The target is a bacterial DUF1667 domain-containing protein, or possibly one domain of it: MTTPTNITCTCCPLGCDLKIDQSGNEFIVTGNKCPRGKKYAIEEMTAPKRVITSTVKVIGGLYPVIPVKTSQPIPKEKIFTIMRILASVEIVAPIHIGAVIMKDIAGTGADIVATKKILTFLSILSKNTSST

The starting binder is a nanobody, numbered sequentially rather than by an antibody scheme: QVQLQESGGGLVQAGGSLRLSCAASGTSSRFLVAGWYRQAPGKEREFVATIYLGGKTNYADSVKGRFTISRDNAKNTVYLQMNSLKPEDTAVYYCAVVLEDEPEYGYWGQGTQVTVSS

Modelled complex:
Amino acid sequence: MTTPTNITCTCCPLGCDLKIDQSGNEFIVTGNKCPRGKKYAIEEMTAPKRVITSTVKVIGGLYPVIPVKTSQPIPKEKIFTIMRILASVEIVAPIHIGAVIMKDIAGTGADIVATKKILTFLSILSKNTSST
Amino acid sequence: QVQLQESGGGLVQAGGSLRLSCAASGTSSRFLVAGWYRQAPGKEREFVATIYLGGKTNYADSVKGRFTISRDNAKNTVYLQMNSLKPEDTAVYYCAVVLEDEPEYGYWGQGTQVTVSS
């Protein structure tokens, strides 16, 4: 018999306090007021996933780094692996919102995508060429 | 009105050194990014070095280890120390900046000639 786990359901504004007991290979969920609370609790106990955000180095841009995120939730145990991979990545400006920086990061099926636009330093300078 | 004043160019023997300066006037804003570009006769203007507000620098491969970019925020000035100069470094050198408070606009200097004789 394992110690019960308590979590707060985030499926609706009610914020049910869920109690999760493990009996053998089954999870027994109580405290939910709808079926979504039970489903949420089981998923959290068996396969927790998260969208992560980070930064990646940019070459030739107006800024030296760009914010990125995973295109979908990834397993929590993959987070440190993904962060280590991203620390070594360099990309060349310009970069558009939603640009795919890396596909299928760490075998998760998620892509790394840019969440901001970064223009090249040179392109900003070219807009002011009228000063001859 | 923002203006950039370049100085430090000239004629130098191969293996020599020059220090370029680029000072901004007409603004109290810091440089978000500043850099140097160069253009030899008949060639496109090419990247040399950049320095960001946070101190990060980037260099063209052709100048790594020989050129050093630096900045003095109190003087609103960016510098390019050029060592071990080669005839291939002969060009007009242009300062370029984007100001922290105006990231949608950039400014070019007028250029300073660097000539490296063999």
């Amino acid at each position: 018999m394992t110690t019960p786990t308590n979590i707060t359901c985030t499926c609706c504004p009610l914020g049910c306090d869920l109690k999760i007991d493990q009996s053998g290979n089954e999870f027994i969920v109580t405290g939910n007021k709808c079926p979504r609370g039970k489903k949420y609790a089981i998923e959290e106990m068996t396969a927790p996933k998260r969208v992560i955000t980070s930064t990646v180095k940019v070459i030739g841009g107006l800024y030296p780094v760009i914010p990125v995120k995973t295109s979908q939730p990834i397993p929590k145990e993959k987070i440190f692996t993904i962060m280590r991979i991203l620390a070594s990545v360099e990309i060349v400006a310009p970069i558009h919102i939603g640009a795919v920086i890396m596909k299928d990061i760490a075998g998760t099926g998620a892509d790394i995508v840019a969440t901001k636009k970064i223009l090249t330093f040179l392109s900003i300078l070219s807009k002011n060429t009228s000063s001859t | 009105q923002v203006q950039l004043q370049e100085s430090g160019g000239g004629l130098v023997q191969a293996g020599g050194s020059l220090r370029l300066s680029c000072a901004a006037s007409g603004t109290s804003s810091r440089f978000l990014v500043a850099g140097w570009y160069r253009q030899a006769p008949g060639k496109e203007r090419e990247f040399v070095a950049t320095i960001y507000l946070g101190g990060k620098t980037n260099y063209a491969d052709s100048v790594k280890g020989r050129f050093t970019i630096s900045r003095d925020n109190a003087k609103n000035t960016v510098y390019l120390q050029m060592n071990s100069l080669k005839p291939e470094d002969t060009a007009v050198y242009y300062c370029a900046v984007v100001l922290e408070d105006e990231p949608e606009y950039g400014y070019w200097g007028q250029g300073t000639q660097v000539t490296v004789s063999s």

The site has two main parts. One is a target loop running from Gly60 to Pro64, just after a strand. The other is a helical patch carrying Phe121 and Leu122, followed by a tail that includes Ile124, Leu125, Lys127 and Asn128. All structures and binding outcomes here are computational predictions, not experimental measurements. Each trial is made on the best design so far, the incumbent, and compared with it.

The first trial combines Val33Ala in CDR1 with Ala96Ser in CDR3. The binder's Val33 rests against target Phe121, and its Ala96 against target Leu125. The calculation strongly disfavors the pair, and no reliable pose emerges. One change shrinks a nonpolar contact and the other puts a hydroxyl beside a leucine, so either could be responsible.

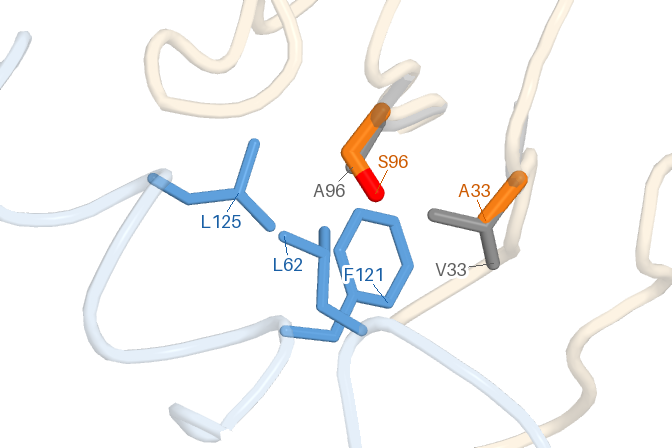
Val33Ala and Ala96Ser, laid onto the earlier pose near Leu62, Phe121 and Leu125, with old side chains gray, new ones orange and target residues blue. Dashes in these pictures mark polar contacts in a single prediction; the text counts only contacts that most of the models share.

Next comes Tyr52Arg in CDR2. The tyrosine hydrogen-bonds to the backbone of target Gly61 and lies along Leu62, Tyr63 and Pro64. The variant is expected to be a much weaker binder and cannot be placed with confidence. A flexible, charged chain is probably a poor substitute for a ring on this largely nonpolar loop.

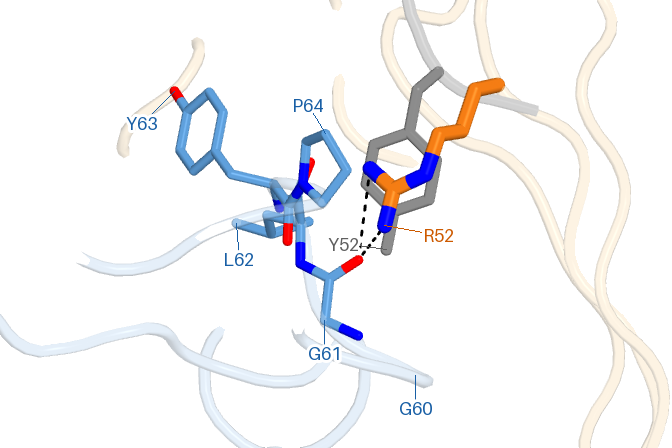
Tyr52Arg beside the target loop from Gly60 to Pro64.

Trial 3 is Gly35Pro, at a CDR1 position that only grazes target Phe121. The modelled interaction gets weaker, and the pose becomes uncertain. Proline adds bulk and removes a backbone hydrogen-bond donor, which may disturb the nanobody's own structure.

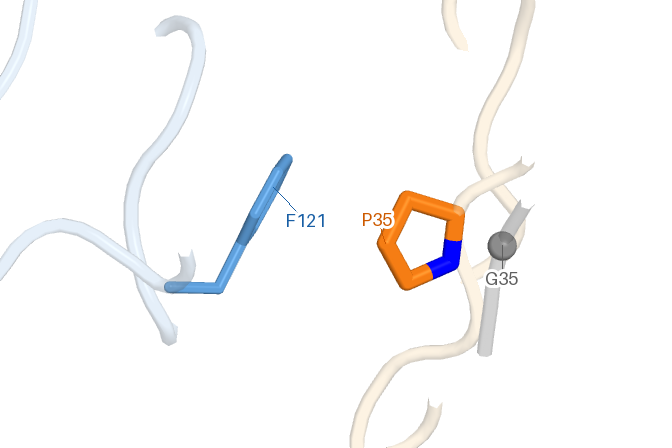
Gly35Pro near target Phe121.

In CDR3, Val97Tyr replaces a residue with only marginal contact to target Phe121 and Leu125. Predicted affinity is essentially unchanged. The tyrosine is just as peripheral, suggesting that its extra bulk is directed away from the target.

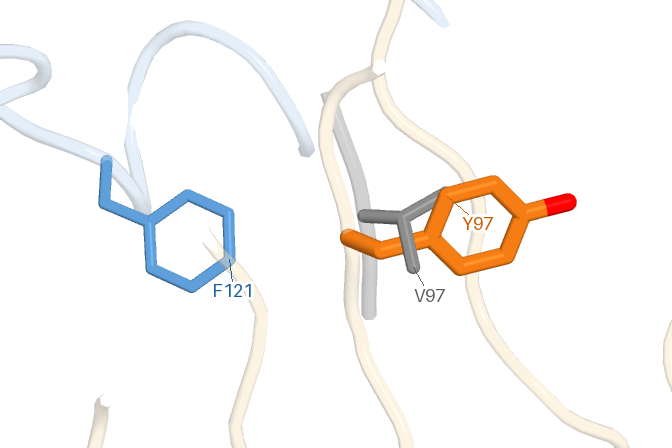
Val97Tyr with target Phe121.

Trial 5 returns to the glycine at the edge of target Phe121, with Gly35Arg. This change is expected to reduce affinity sharply, and it leaves no dependable model of the complex. Together with the proline result, that suggests little room for a side chain here.

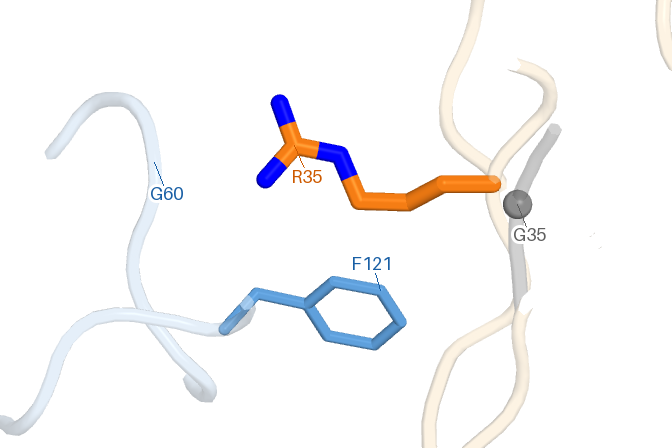
Gly35Arg with target Gly60 and Phe121.

Thr50Val swaps a hydroxyl for a methyl group on a CDR2 residue that touches target Phe121. The calculation has no real preference. Valine keeps the contact, so the hydroxyl appears dispensable, while a nonpolar residue of the same size adds little.

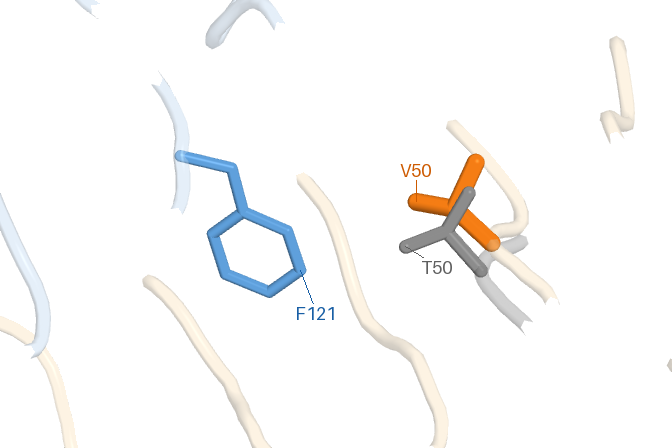
Thr50Val next to target Phe121.

Trial 7 is Gly106Met, in CDR3, where the glycine makes a backbone hydrogen bond to target Asn128. The modelled interface deteriorates badly, with no convincing pose. A long side chain may crowd a place where the two chains come close.

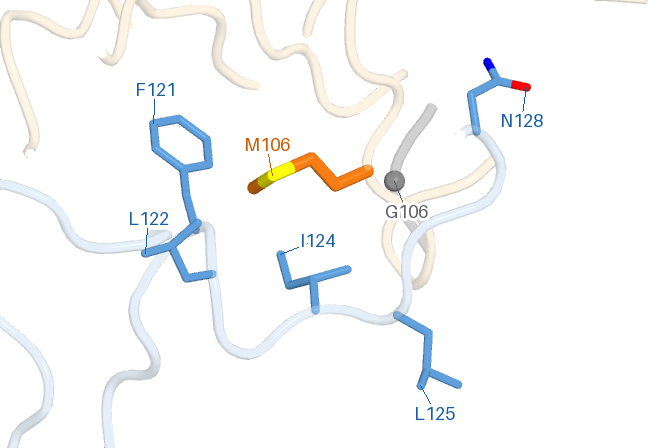
Gly106Met among target Phe121, Leu122, Ile124, Leu125 and Asn128.

Next door, Tyr105Trp enlarges a ring that just brushes target Ile124 and Asn128. The modelled interaction is about as strong as before. The tryptophan settles against Asn128, and the binder's Tyr52 gains contact with target Gly61, but neither brings a clear benefit.

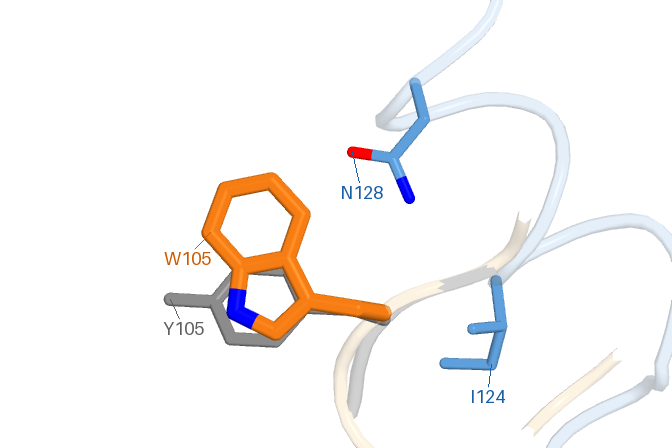
Tyr105Trp near target Ile124 and Asn128.

Tyr105Phe instead removes the hydroxyl from that same loosely engaged ring. Predicted affinity again holds steady. The same contacts appear as with tryptophan, so the kind of ring seems to matter little.

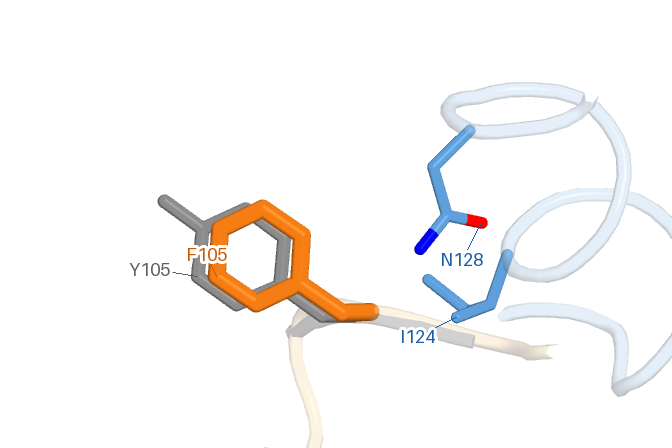
Tyr105Phe near target Ile124 and Asn128.

Trial 10, Ala96Glu, changes the small CDR3 residue that meets target Leu125. It is heavily disfavored by the calculation, which finds no trustworthy pose. The likely cost is forcing a larger, charged group into nonpolar surroundings. The starting design is still the incumbent.

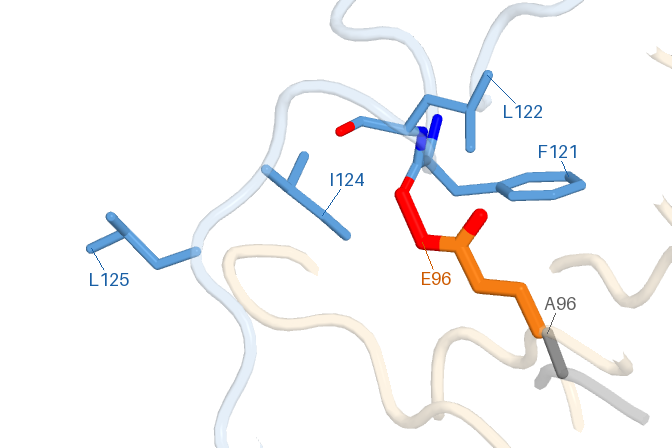
Ala96Glu with target Phe121, Leu122, Ile124 and Leu125.

Trial 11 pairs Tyr105Val with Gly106Ala, replacing the ring that skims target Ile124 and Asn128 and the glycine bonded to Asn128. The modelled interface improves greatly, and this variant becomes the incumbent.

The pose shifts. Val105 now meets target Lys127, while Ala106 nestles against Ile124 and forms backbone-to-backbone hydrogen bonds with Leu125 and Lys127. Elsewhere, the binder's Leu4 reaches target Thr129, its Phe47 reaches Gly60, and its Asn58 bonds to the backbone of Val58. Three contacts are lost: binder Leu32 with Tyr63, Thr50 with Phe121, and Ala96 with Leu125. A methyl group may fit where methionine could not, helping the backbones pair, but neither change is tested alone, so the credit is shared.

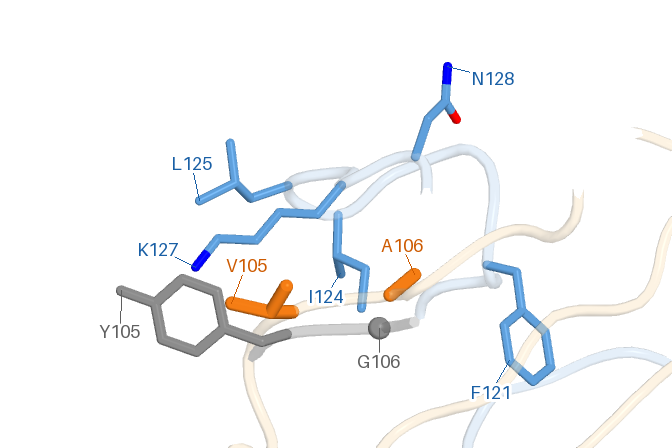
Tyr105Val and Gly106Ala with target Phe121, Ile124, Leu125, Lys127 and Asn128.

Next is Leu32Phe in CDR1, where the leucine now has no consistent contact with the target. The change is expected to enhance affinity and is carried forward. Phenylalanine reaches target Tyr63, plausibly because the larger ring spans a gap left by the shift and offers an aromatic partner.

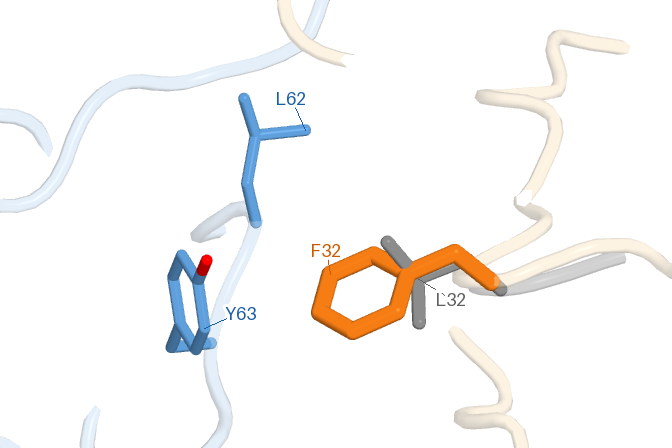
Leu32Phe near target Leu62 and Tyr63.

Trial 13 is Tyr52Met. In the incumbent, this tyrosine covers the target loop from Gly61 to Pro64 and still bonds to the Gly61 backbone. The modelled interaction gets far weaker, and no pose is well supported. Nonpolar character alone seems insufficient: like arginine, methionine lacks the flat ring and its precisely placed hydroxyl.

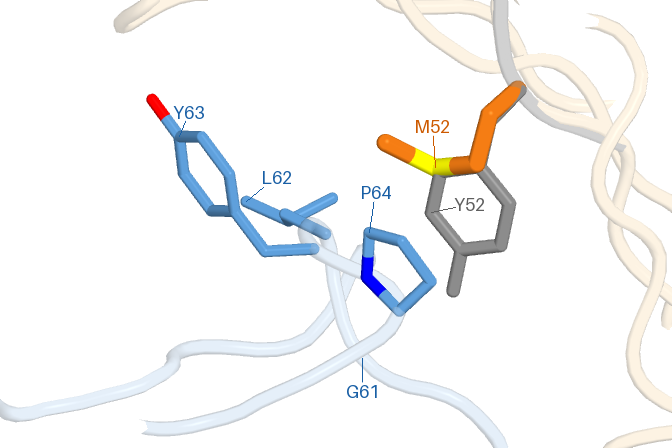
Tyr52Met, laid onto the earlier pose, with target Gly61, Leu62, Tyr63 and Pro64.

Thr50Ile alters a CDR2 residue that now makes only faint contact with target Gly61 and Phe121. The calculation favors it, giving a new incumbent. Isoleucine restores firm contact with Phe121, probably through its longer nonpolar reach. The shorter valine made no difference earlier, though it was tried before the pose shifted.

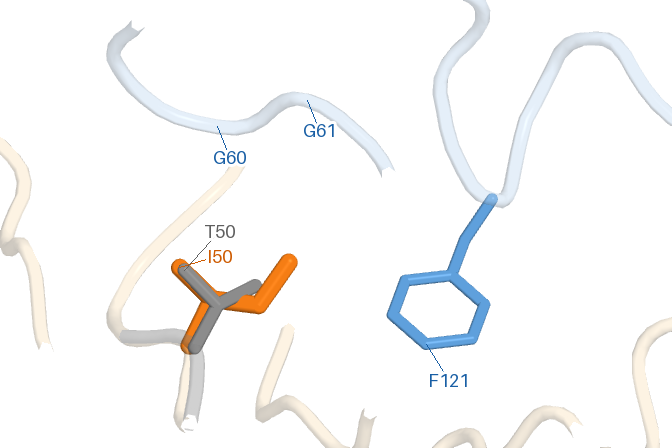
Thr50Ile with target Gly60, Gly61 and Phe121.

In trial 15, Glu104Leu removes a CDR3 charge from the fringe of target Ile124 and Leu125. The variant is expected to bind about as well, and the incumbent stays. Leucine remains on the fringe. The binder's Leu4 and Trp108 gain hydrogen bonds to target Thr129, and its Gln110 meets Ser130, but these tail contacts yield no clear gain.

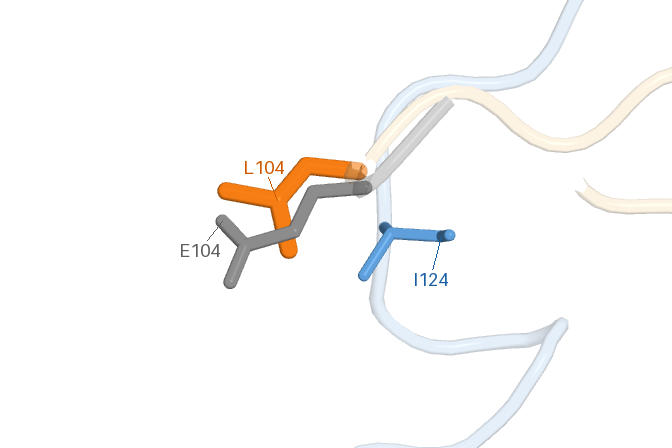
Glu104Leu near target Ile124.

Trial 16 combines Tyr52Lys and Asn58His in CDR2. The tyrosine holds the target's Gly61 backbone and Leu62 to Pro64, while the asparagine bonds to the backbones of Val58 and Gly60 and touches Ile59. A far weaker binder is expected, and its placement is unresolved. Losing the tyrosine could be enough, given the earlier substitutions, so the effect of histidine is unknown.

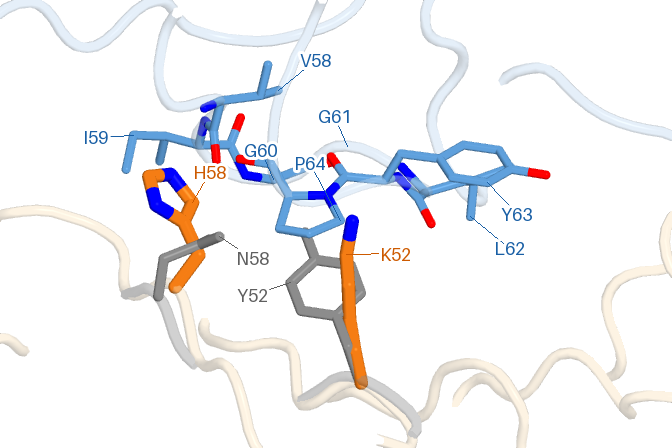
Tyr52Lys and Asn58His, laid onto the earlier pose, along target Val58 to Pro64.

Val105Asp puts a negative charge where the binder's valine touches target Lys127. The modelled interface is neither better nor worse, and the change is not kept. Aspartate stays against the lysine, but no salt bridge appears. The binder's Arg45 gains contact with target Leu122, and its Trp108 trades a hydrogen bond to Ser126 for a backbone one to Asn128. Position 105 appears tolerant.

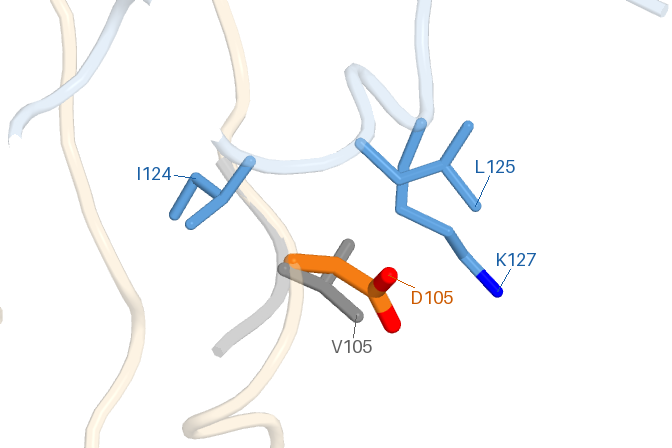
Val105Asp with target Ile124, Leu125 and Lys127.

The best design overall is the one from trial 14, carrying Leu32Phe, Thr50Ile, Tyr105Val and Gly106Ala. It is expected to be a much stronger binder than the start, and its interface is modelled with confidence.

Its sequence is: QVQLQESGGGLVQAGGSLRLSCAASGTSSRFFVAGWYRQAPGKEREFVAIIYLGGKTNYADSVKGRFTISRDNAKNTVYLQMNSLKPEDTAVYYCAVVLEDEPEVAYWGQGTQVTVSS

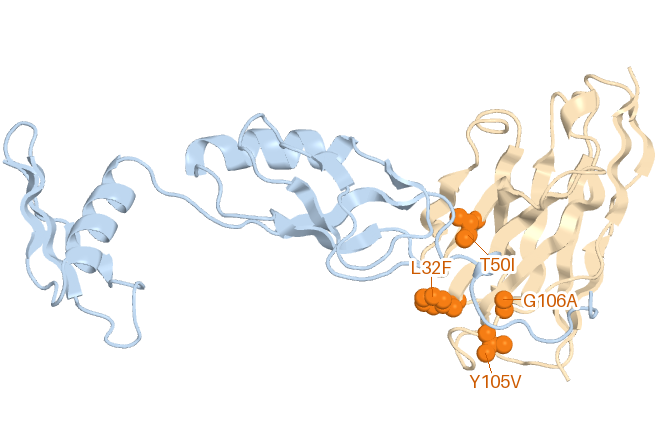
The final complex, with the target pale blue, the binder pale orange and side chains that differ from the start as orange spheres.

So what does this target want? The predictions favor a nonpolar cradle around its Phe121, formed by the binder's Val33, Tyr37, Ile50, Ala96, Val98 and Trp108, with Tyr37 and Trp108 also covering Leu122. On the target loop, they favor tyrosine at binder position 52, supplying both a ring and a hydrogen bond, and phenylalanine at 32 against Tyr63. Along the tail, they favor a small residue at 106, where alanine, introduced together with Val105, touches Ile124 and pairs with the target backbone.

The best model also has the binder's Asn58 bonding to target backbone, and salt bridges from binder Lys64 to target Glu90 and from binder Glu102 to target Lys127, although no trial isolates their value. Binder positions 97, 104 and 105 accept the substitutions tried with little predicted effect. The calculations argue against proline or arginine at 35, a charge at 96, a long side chain at 106, and exchanging Tyr52 for a flexible chain.